# Antibody Fv variants against a DUF5615 domain-containing protein

The target was a DUF5615 domain-containing protein from a Hyphomonadaceae bacterium.

Target sequence: MRFLVDTNLPPALATWLIARGQEARHAAVVLSPQADDRAIWAEAIATGAVVITKDSDYLDLAARVGGARVVLLRCGNLKLAPFRAWFEARWPTVEGLLDLGETALELR

Starting heavy (HC) and light (LC) chains, each numbered sequentially: VH: EVQLVESGGGLVQPGGSLRLSCAASGFTFDDYGIHWVRQAPGKGLEWVASIWAVNGNTYYADSVKGRFTISADTSKNTAYLQMNSLRAEDTAVYYCARYHLWKGFAYWGQGTLVTVSS VL: DIQMTQSPSSLSASVGDRVTITCRASQSINNFLAWYQQKPGKAPKLLIYSASKLESGVPSRFSGSRSGTDFTLTISSLQPEDFATYYCQQNEGPPFTFGQGTKVEIK

This is the structural model for those sequences.
């Protein structure tokens, strides 16, 4: 699957997804450090990417605009190593639900 | 069928101005970044400018900042490159390209020649 | 800015030869590197993206590889239609930068 990682998440998340055989890019690297959620959502639609974010405004974009999918991470402000552990524990759930066609996921 | 067609090239004196156009078809214009890449005669490729039509964000190479302006008219599916204060080193074929987030520049126009000479 | 150092600047080879072109990034670009072929009077054509993935319609004799910041384009058995100039390009982000090109001439 293709993932577009929102600017408020670490670029390392894209690297971890690539190591798992996925396609992933970080929005600040490919769009702009100032990329807003409209620009990120438009790119996700255009390329068939799933947005990964901590910003709940993307749930509104998924409901009102549609055309792309979102994974919302409710992990708070973890340091990088705890964040990796938190995400990797939930990855099988993310992969499974996206494979079933879920368009908006919220992970706690 | 993705198509990009450049126009507006020609001969211009140093210090002059030209406006290039890139007419796009075969895709939803607002969903993609449009880019200009130039190639001086016998030289390599140089990225010049980018616009993301969805939010109007623009980027410029240092060599053209302050002299060139990229813009888009989404109602016409067209991007523009306004080139001011032209110099001899701006002589090049100017390509319009559509950026693919994962592939880079997968789609290119045919190019339009700009010659800056007395 | 990310500099792309491409070598050689030109080479001559015979039909059937294995040809290798290298490109070095001045800093990490992960796997975000593309290879293009350009024939005289034509726009560049995408060959390889993400360092090693073959674009649709490109012959399987073309391949790409990565070792850290070093990238390689290989043509396993050179054909007459492969006479062209080849460019690498970092696709990490703007400013997008290209290598200076490698002109491949067939003996």

All structures were predicted, and the binding changes came from a computational assessment of those interfaces rather than from measurement.

## HC CDR3 and the target's strands

In the first trial, changing HC Trp102 to Phe was predicted to be highly advantageous. Both rings lay against target Arg2, Glu23, Ala24, Arg25 and Thr47, but Phe exchanged a contact with Phe3 for one with Ala49. Elsewhere, HC Trp52 gained a hydrogen bond to target Glu43, and HC His100 met Thr47. HC Asp31 lost its packing on target Ala46, HC Tyr32 lost its hydrogen bond to that residue's backbone, and LC Lys53 went from a salt bridge with target Glu23 to simple packing. The smaller ring may have let the interface settle more snugly. Phe102 was carried forward.

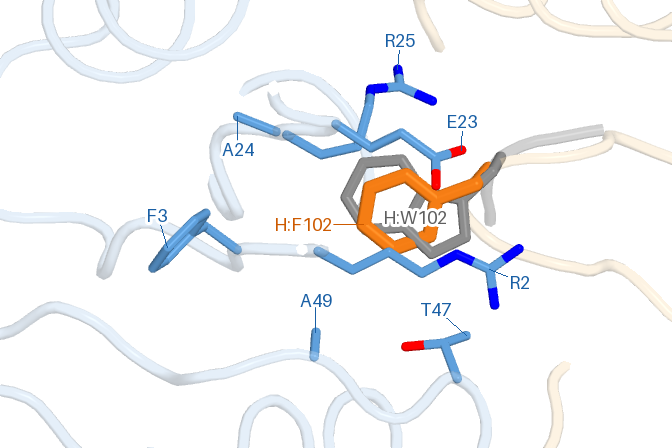
HC Trp102 (gray) to Phe (orange), with target residues in blue, including Arg2, Glu23, Arg25 and Thr47. Only one of the repeated predictions is pictured each time, with dashes for its possible hydrogen bonds; a bond that most other predictions lack is treated as absent in the text.

## The LC loops and the interface rim

LC Asn30 to Tyr, in CDR1, was predicted to be severely damaging relative to the best design so far. Asn had only grazed Thr15 and Ile18 on a target helix. Tyr packed against both, but HC Tyr99 lost contact with target Val30, suggesting that the added bulk disturbed the fit elsewhere.

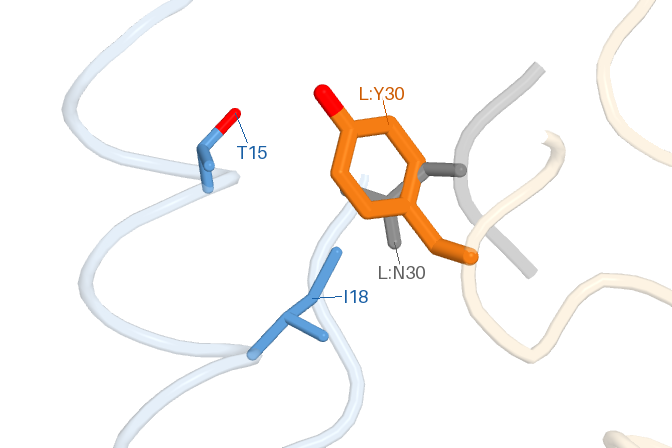
LC Asn30 to Tyr, beside target Thr15 and Ile18.

A damaging effect was predicted for LC Ser50 to His, in CDR2. The imidazole ring rested against target Glu23, which Ser had scarcely reached. This closer contact did not explain the setback, and Ser stayed.

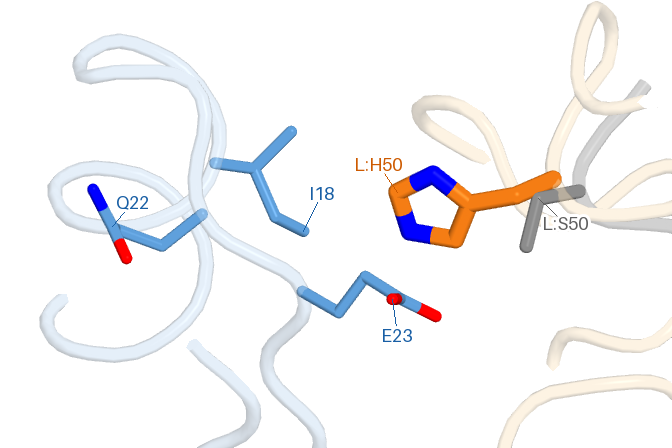
LC Ser50 to His, with target Ile18, Gln22 and Glu23.

HC Tyr59 to Asp, in CDR2, was predicted to be tolerated, with little change. Tyr had hydrogen-bonded to the backbone of target Leu31 and packed on Ser32, whereas the shorter Asp made no lasting contact. Those interactions apparently contributed little, although Tyr was retained.

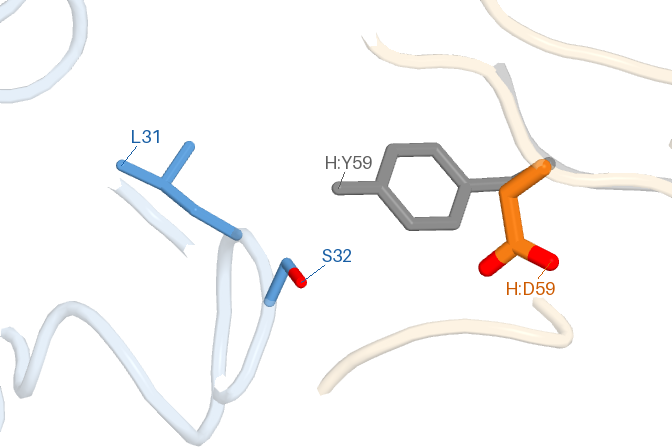
HC Tyr59 to Asp, near target Leu31 and Ser32.

Changing LC Gly93 to His, in CDR3, was also predicted to be tolerated. Gly had lightly touched target Arg25, Val29 and Val30. His packed on Val29 while neighboring LC Glu92 ceased to, so one contact may simply have replaced another. The change was not adopted.

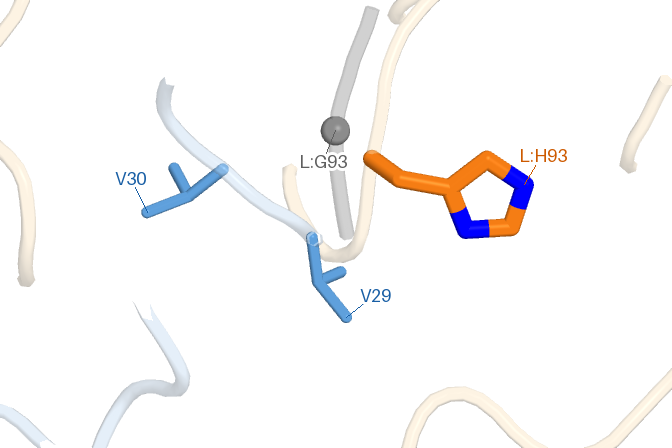
LC Gly93 to His, next to target Val29 and Val30.

LC Asn30 to Phe was predicted to be damaging. Where Asn had brushed target Thr15 and Ile18, Phe brushed only Thr15. HC Tyr32 regained its hydrogen bond to the target Ala46 backbone, but HC Tyr99 again left Val30. The ring seemed to add bulk without useful packing.

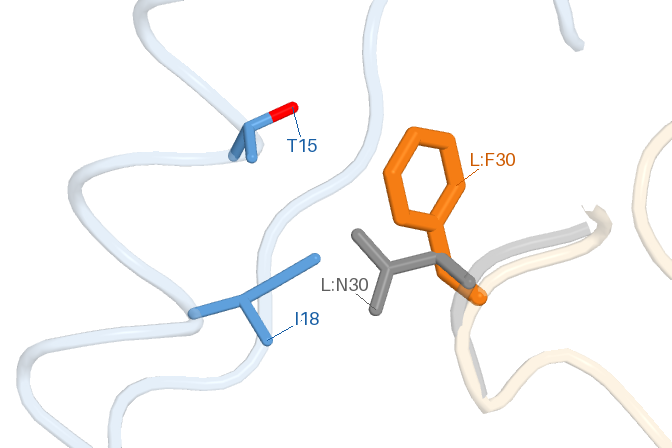
LC Asn30 to Phe, with target Thr15 and Ile18.

In the framework, LC Tyr49 to Ser was predicted to be damaging. Tyr's faint contacts with target Arg2 and Glu23 disappeared. Here too, HC Tyr32 bonded to the target Ala46 backbone and HC Tyr99 lost Val30. Since Tyr49 hardly touched the target, its value may have lain in supporting nearby loops.

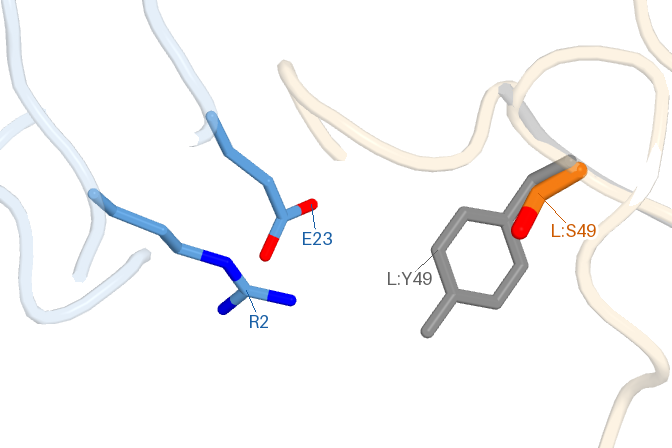
LC Tyr49 to Ser, near target Arg2 and Glu23.

## HC CDR3, LC CDR1 and the flanking helices

The prediction for HC Phe102 to Lys was severely damaging. Phe had contacted a patch spanning the target's strands, and with Lys the complex could not be placed reliably. A flexible, positive side chain was probably a poor substitute for a flat ring beside target Arg2 and Arg25.

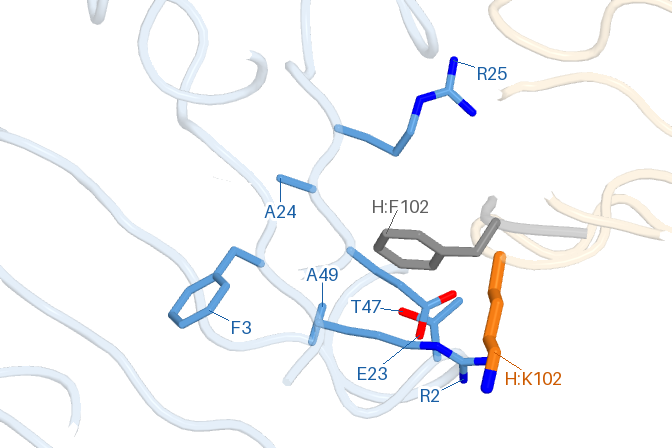
HC Phe102 to Lys, laid onto the earlier design's pose, with target Arg2, Glu23, Arg25 and Thr47.

LC Asn30 to Lys was predicted to be damaging. Of Asn's two light contacts, only that with target Thr15 remained. LC Phe32 also lost its packing on target Ile18, and HC Tyr99 on Val30. Like the aromatic replacements, Lys may have been too large for this position.

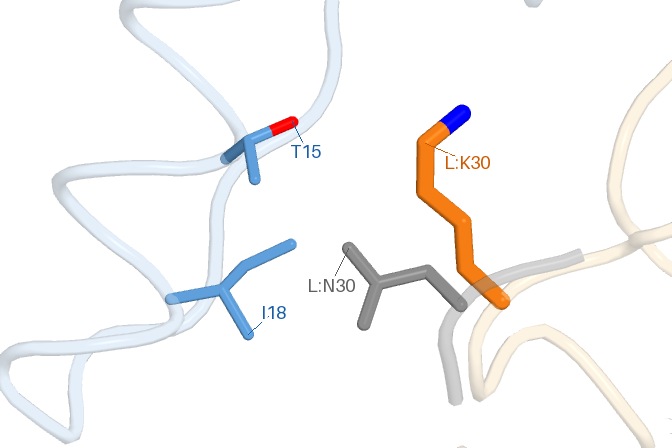
LC Asn30 to Lys, alongside target Thr15 and Ile18.

Two residues along, LC Phe32 to Asp was predicted to be severely damaging. The ring had lain against target Ile18 and Arg25, and the variant had no dependable binding arrangement. Although Asp could in principle pair with arginine, it probably could not replace that broad nonpolar surface.

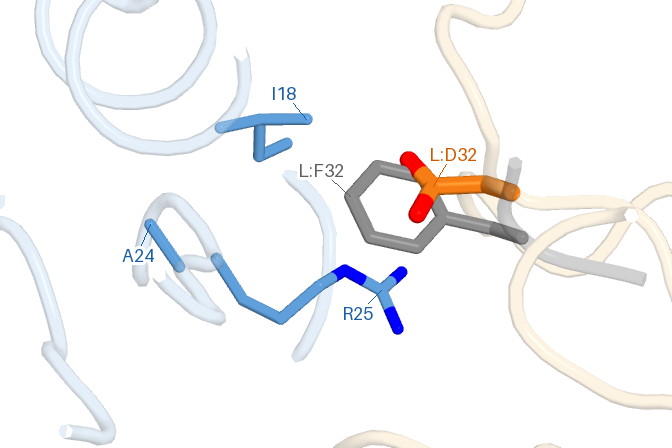
LC Phe32 to Asp, with target Ile18, Ala24 and Arg25.

For HC Asn55 to Tyr, in CDR2, the predicted effect was damaging. Asn had skimmed target Asp36 and Ala39. Tyr packed on Ala39, but HC Val54 lost its own contact there, so the ring may have displaced a better-fitting neighbor.

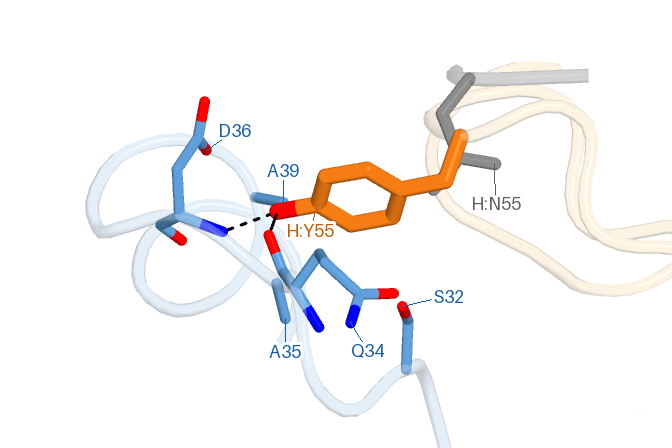
HC Asn55 to Tyr, with the old binder laid onto the new pose, near target Ser32, Asp36 and Ala39.

HC Phe102 to Leu was predicted to be severely damaging. No reliable pose emerged to compare with Phe's packing around target Arg2 and Arg25. Because Leu is also nonpolar, hydrophobicity alone seemed insufficient, and the ring's shape probably mattered.

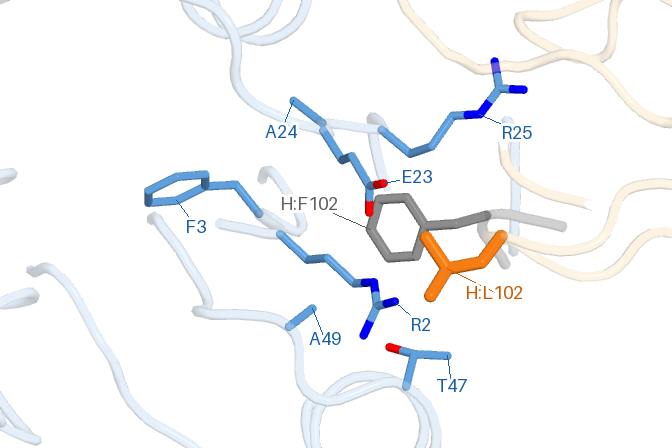
HC Phe102 to Leu, among target Arg2, Glu23, Arg25 and Thr47.

LC Phe32 to Tyr was predicted to be advantageous. Tyr preserved the packing on target Ile18 and Arg25 and added a hydrogen bond to the backbone of Ala24. Its hydroxyl likely supplied a polar anchor without sacrificing the ring's fit. This variant, carrying HC Phe102 and LC Tyr32, became the best design so far.

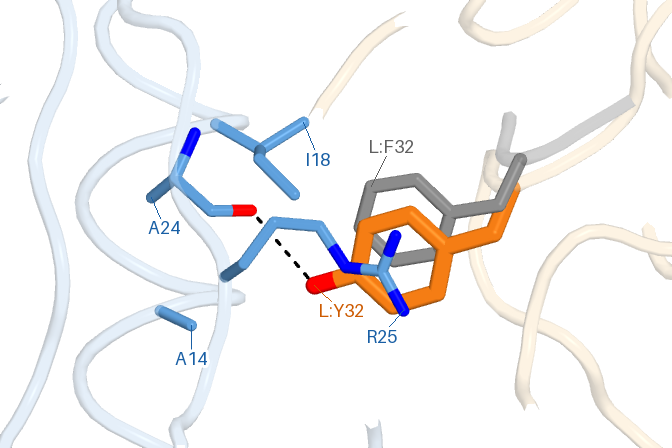
LC Phe32 to Tyr, with target Ile18, Ala24 and Arg25.

On that background, LC Asn30 to Tyr was predicted to be severely damaging, as before. This time Tyr merely grazed target Thr15 and lost Asn's light touch on Ile18. These small differences did not account for so large an effect, though the position again appeared to disfavor bulk.

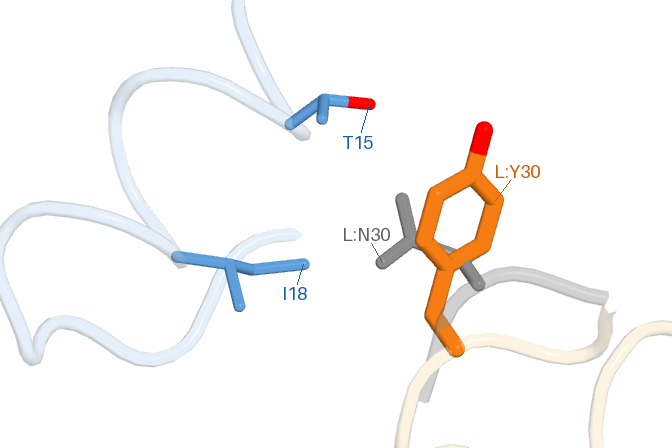
LC Asn30 to Tyr, shown against target Thr15 and Ile18.

## Around target Arg25

A severely damaging effect was predicted for HC Leu101 to Gly, in CDR3. Leu had packed against target Leu4, Arg25, Val30 and Glu43, with a backbone hydrogen bond to Arg25. Gly lost that bond and kept only faint contact with the last three residues. Removing the side chain probably left a gap and loosened the loop.

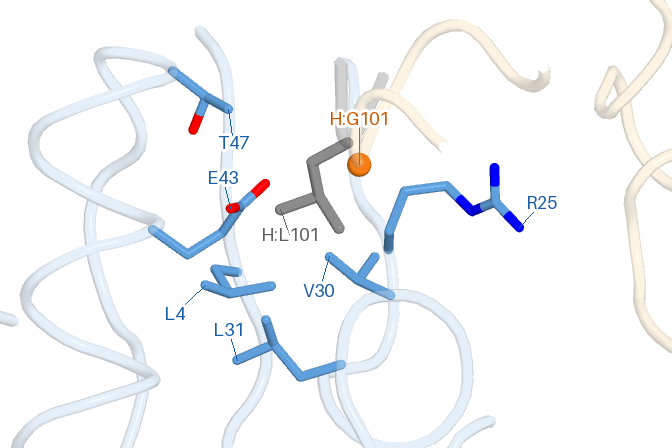
HC Leu101 to Gly, with target Leu4, Arg25, Val30 and Glu43.

LC Glu92 to Tyr, in CDR3, was predicted to be tolerated, with no clear gain. Both residues packed on target Val29 and hydrogen-bonded to Arg25 through their own backbone. That bond needs no particular side chain, which may explain why the negative charge was dispensable. Glu was kept.

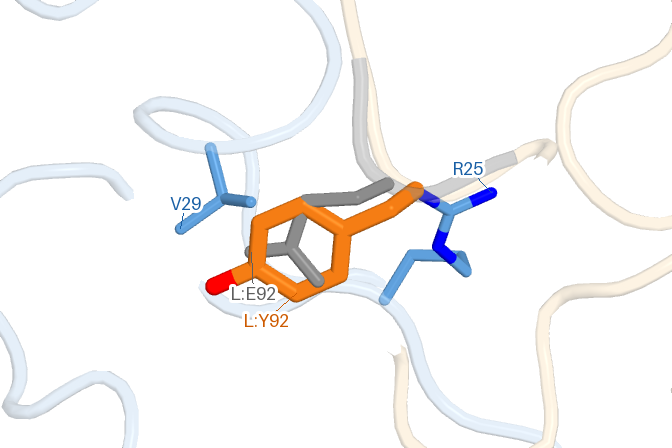
LC Glu92 to Tyr, beside target Arg25 and Val29.

Changing HC Phe102 to Asn was predicted to be severely damaging. As with Lys and Leu, no trustworthy arrangement of the complex was obtained. A small polar amide presumably could not cover the surface that Phe had occupied among target Arg2, Glu23, Arg25 and Thr47.

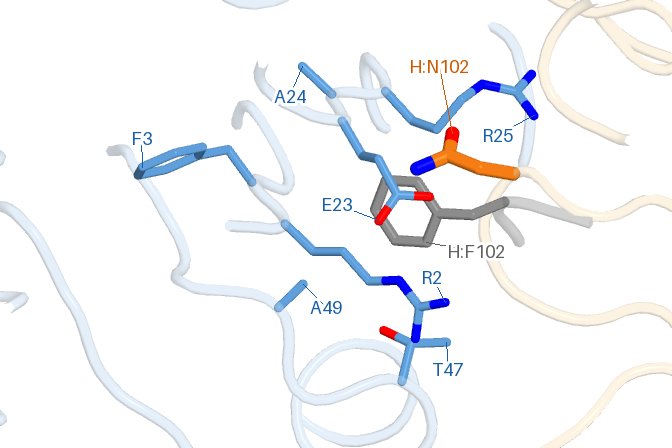
HC Phe102 to Asn, laid onto the earlier design's pose, with target Arg2, Glu23, Arg25 and Thr47.

LC Tyr32 to Lys was predicted to be damaging. Lys still packed on target Arg25 but brought a positive charge close to it, and lost both the Ile18 contact and the hydrogen bond to Ala24. Repulsion and the missing ring probably both contributed, and Tyr was retained.

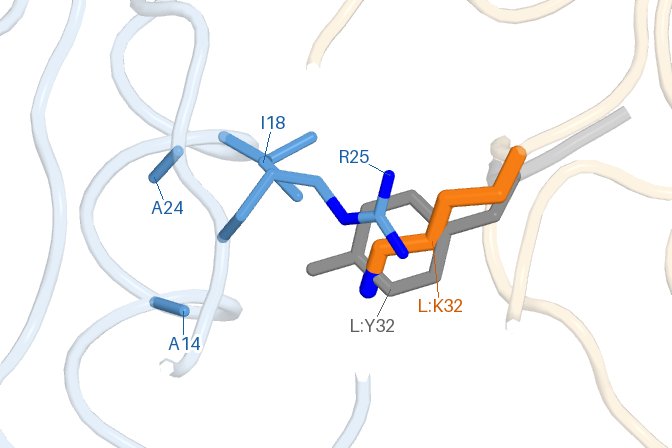
LC Tyr32 to Lys, with target Ile18, Ala24 and Arg25.

## The resulting interface

The best design overall combined HC Trp102 to Phe with LC Phe32 to Tyr. It was predicted to bind far better than the starting design, with moderate confidence in the modelled interface.

Final sequences: VH: EVQLVESGGGLVQPGGSLRLSCAASGFTFDDYGIHWVRQAPGKGLEWVASIWAVNGNTYYADSVKGRFTISADTSKNTAYLQMNSLRAEDTAVYYCARYHLFKGFAYWGQGTLVTVSS VL: DIQMTQSPSSLSASVGDRVTITCRASQSINNYLAWYQQKPGKAPKLLIYSASKLESGVPSRFSGSRSGTDFTLTISSLQPEDFATYYCQQNEGPPFTFGQGTKVEIK

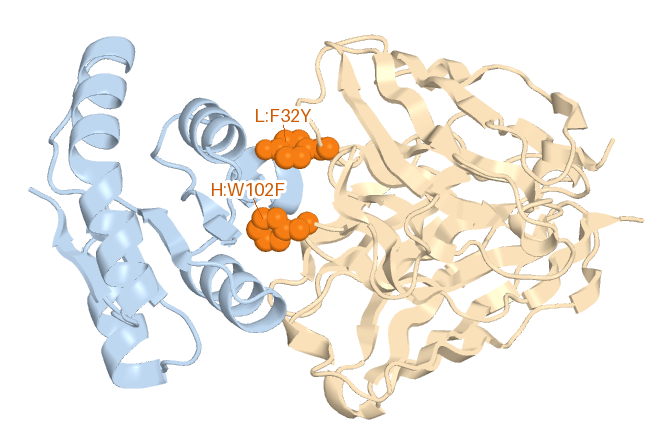
The final complex, with the target in pale blue, the binder in pale orange and the side chains that differ from the start as orange spheres.

The predictions favored an interface centered on target Arg25 and carried by three side chains. HC position 102 did best with Phe, ahead of the larger Trp, while Leu, Lys and Asn were all strongly disfavored. HC position 101 favored the nonpolar bulk of Leu, reaching target Leu4 and Val30, over Gly. LC position 32 favored a ring against target Ile18 and Arg25, preferably Tyr with its hydrogen bond to the Ala24 backbone. The backbones of HC Leu101, LC Asn91 and LC Glu92 also hydrogen-bonded to Arg25.

At the rim, HC position 59 and LC positions 92 and 93 each accepted the replacement tried, without benefit. The predictions argued against charged residues at LC position 32, against trimming LC Tyr49 to Ser, and against larger side chains in place of LC Asn30, LC Ser50 or HC Asn55, even where these made new contacts.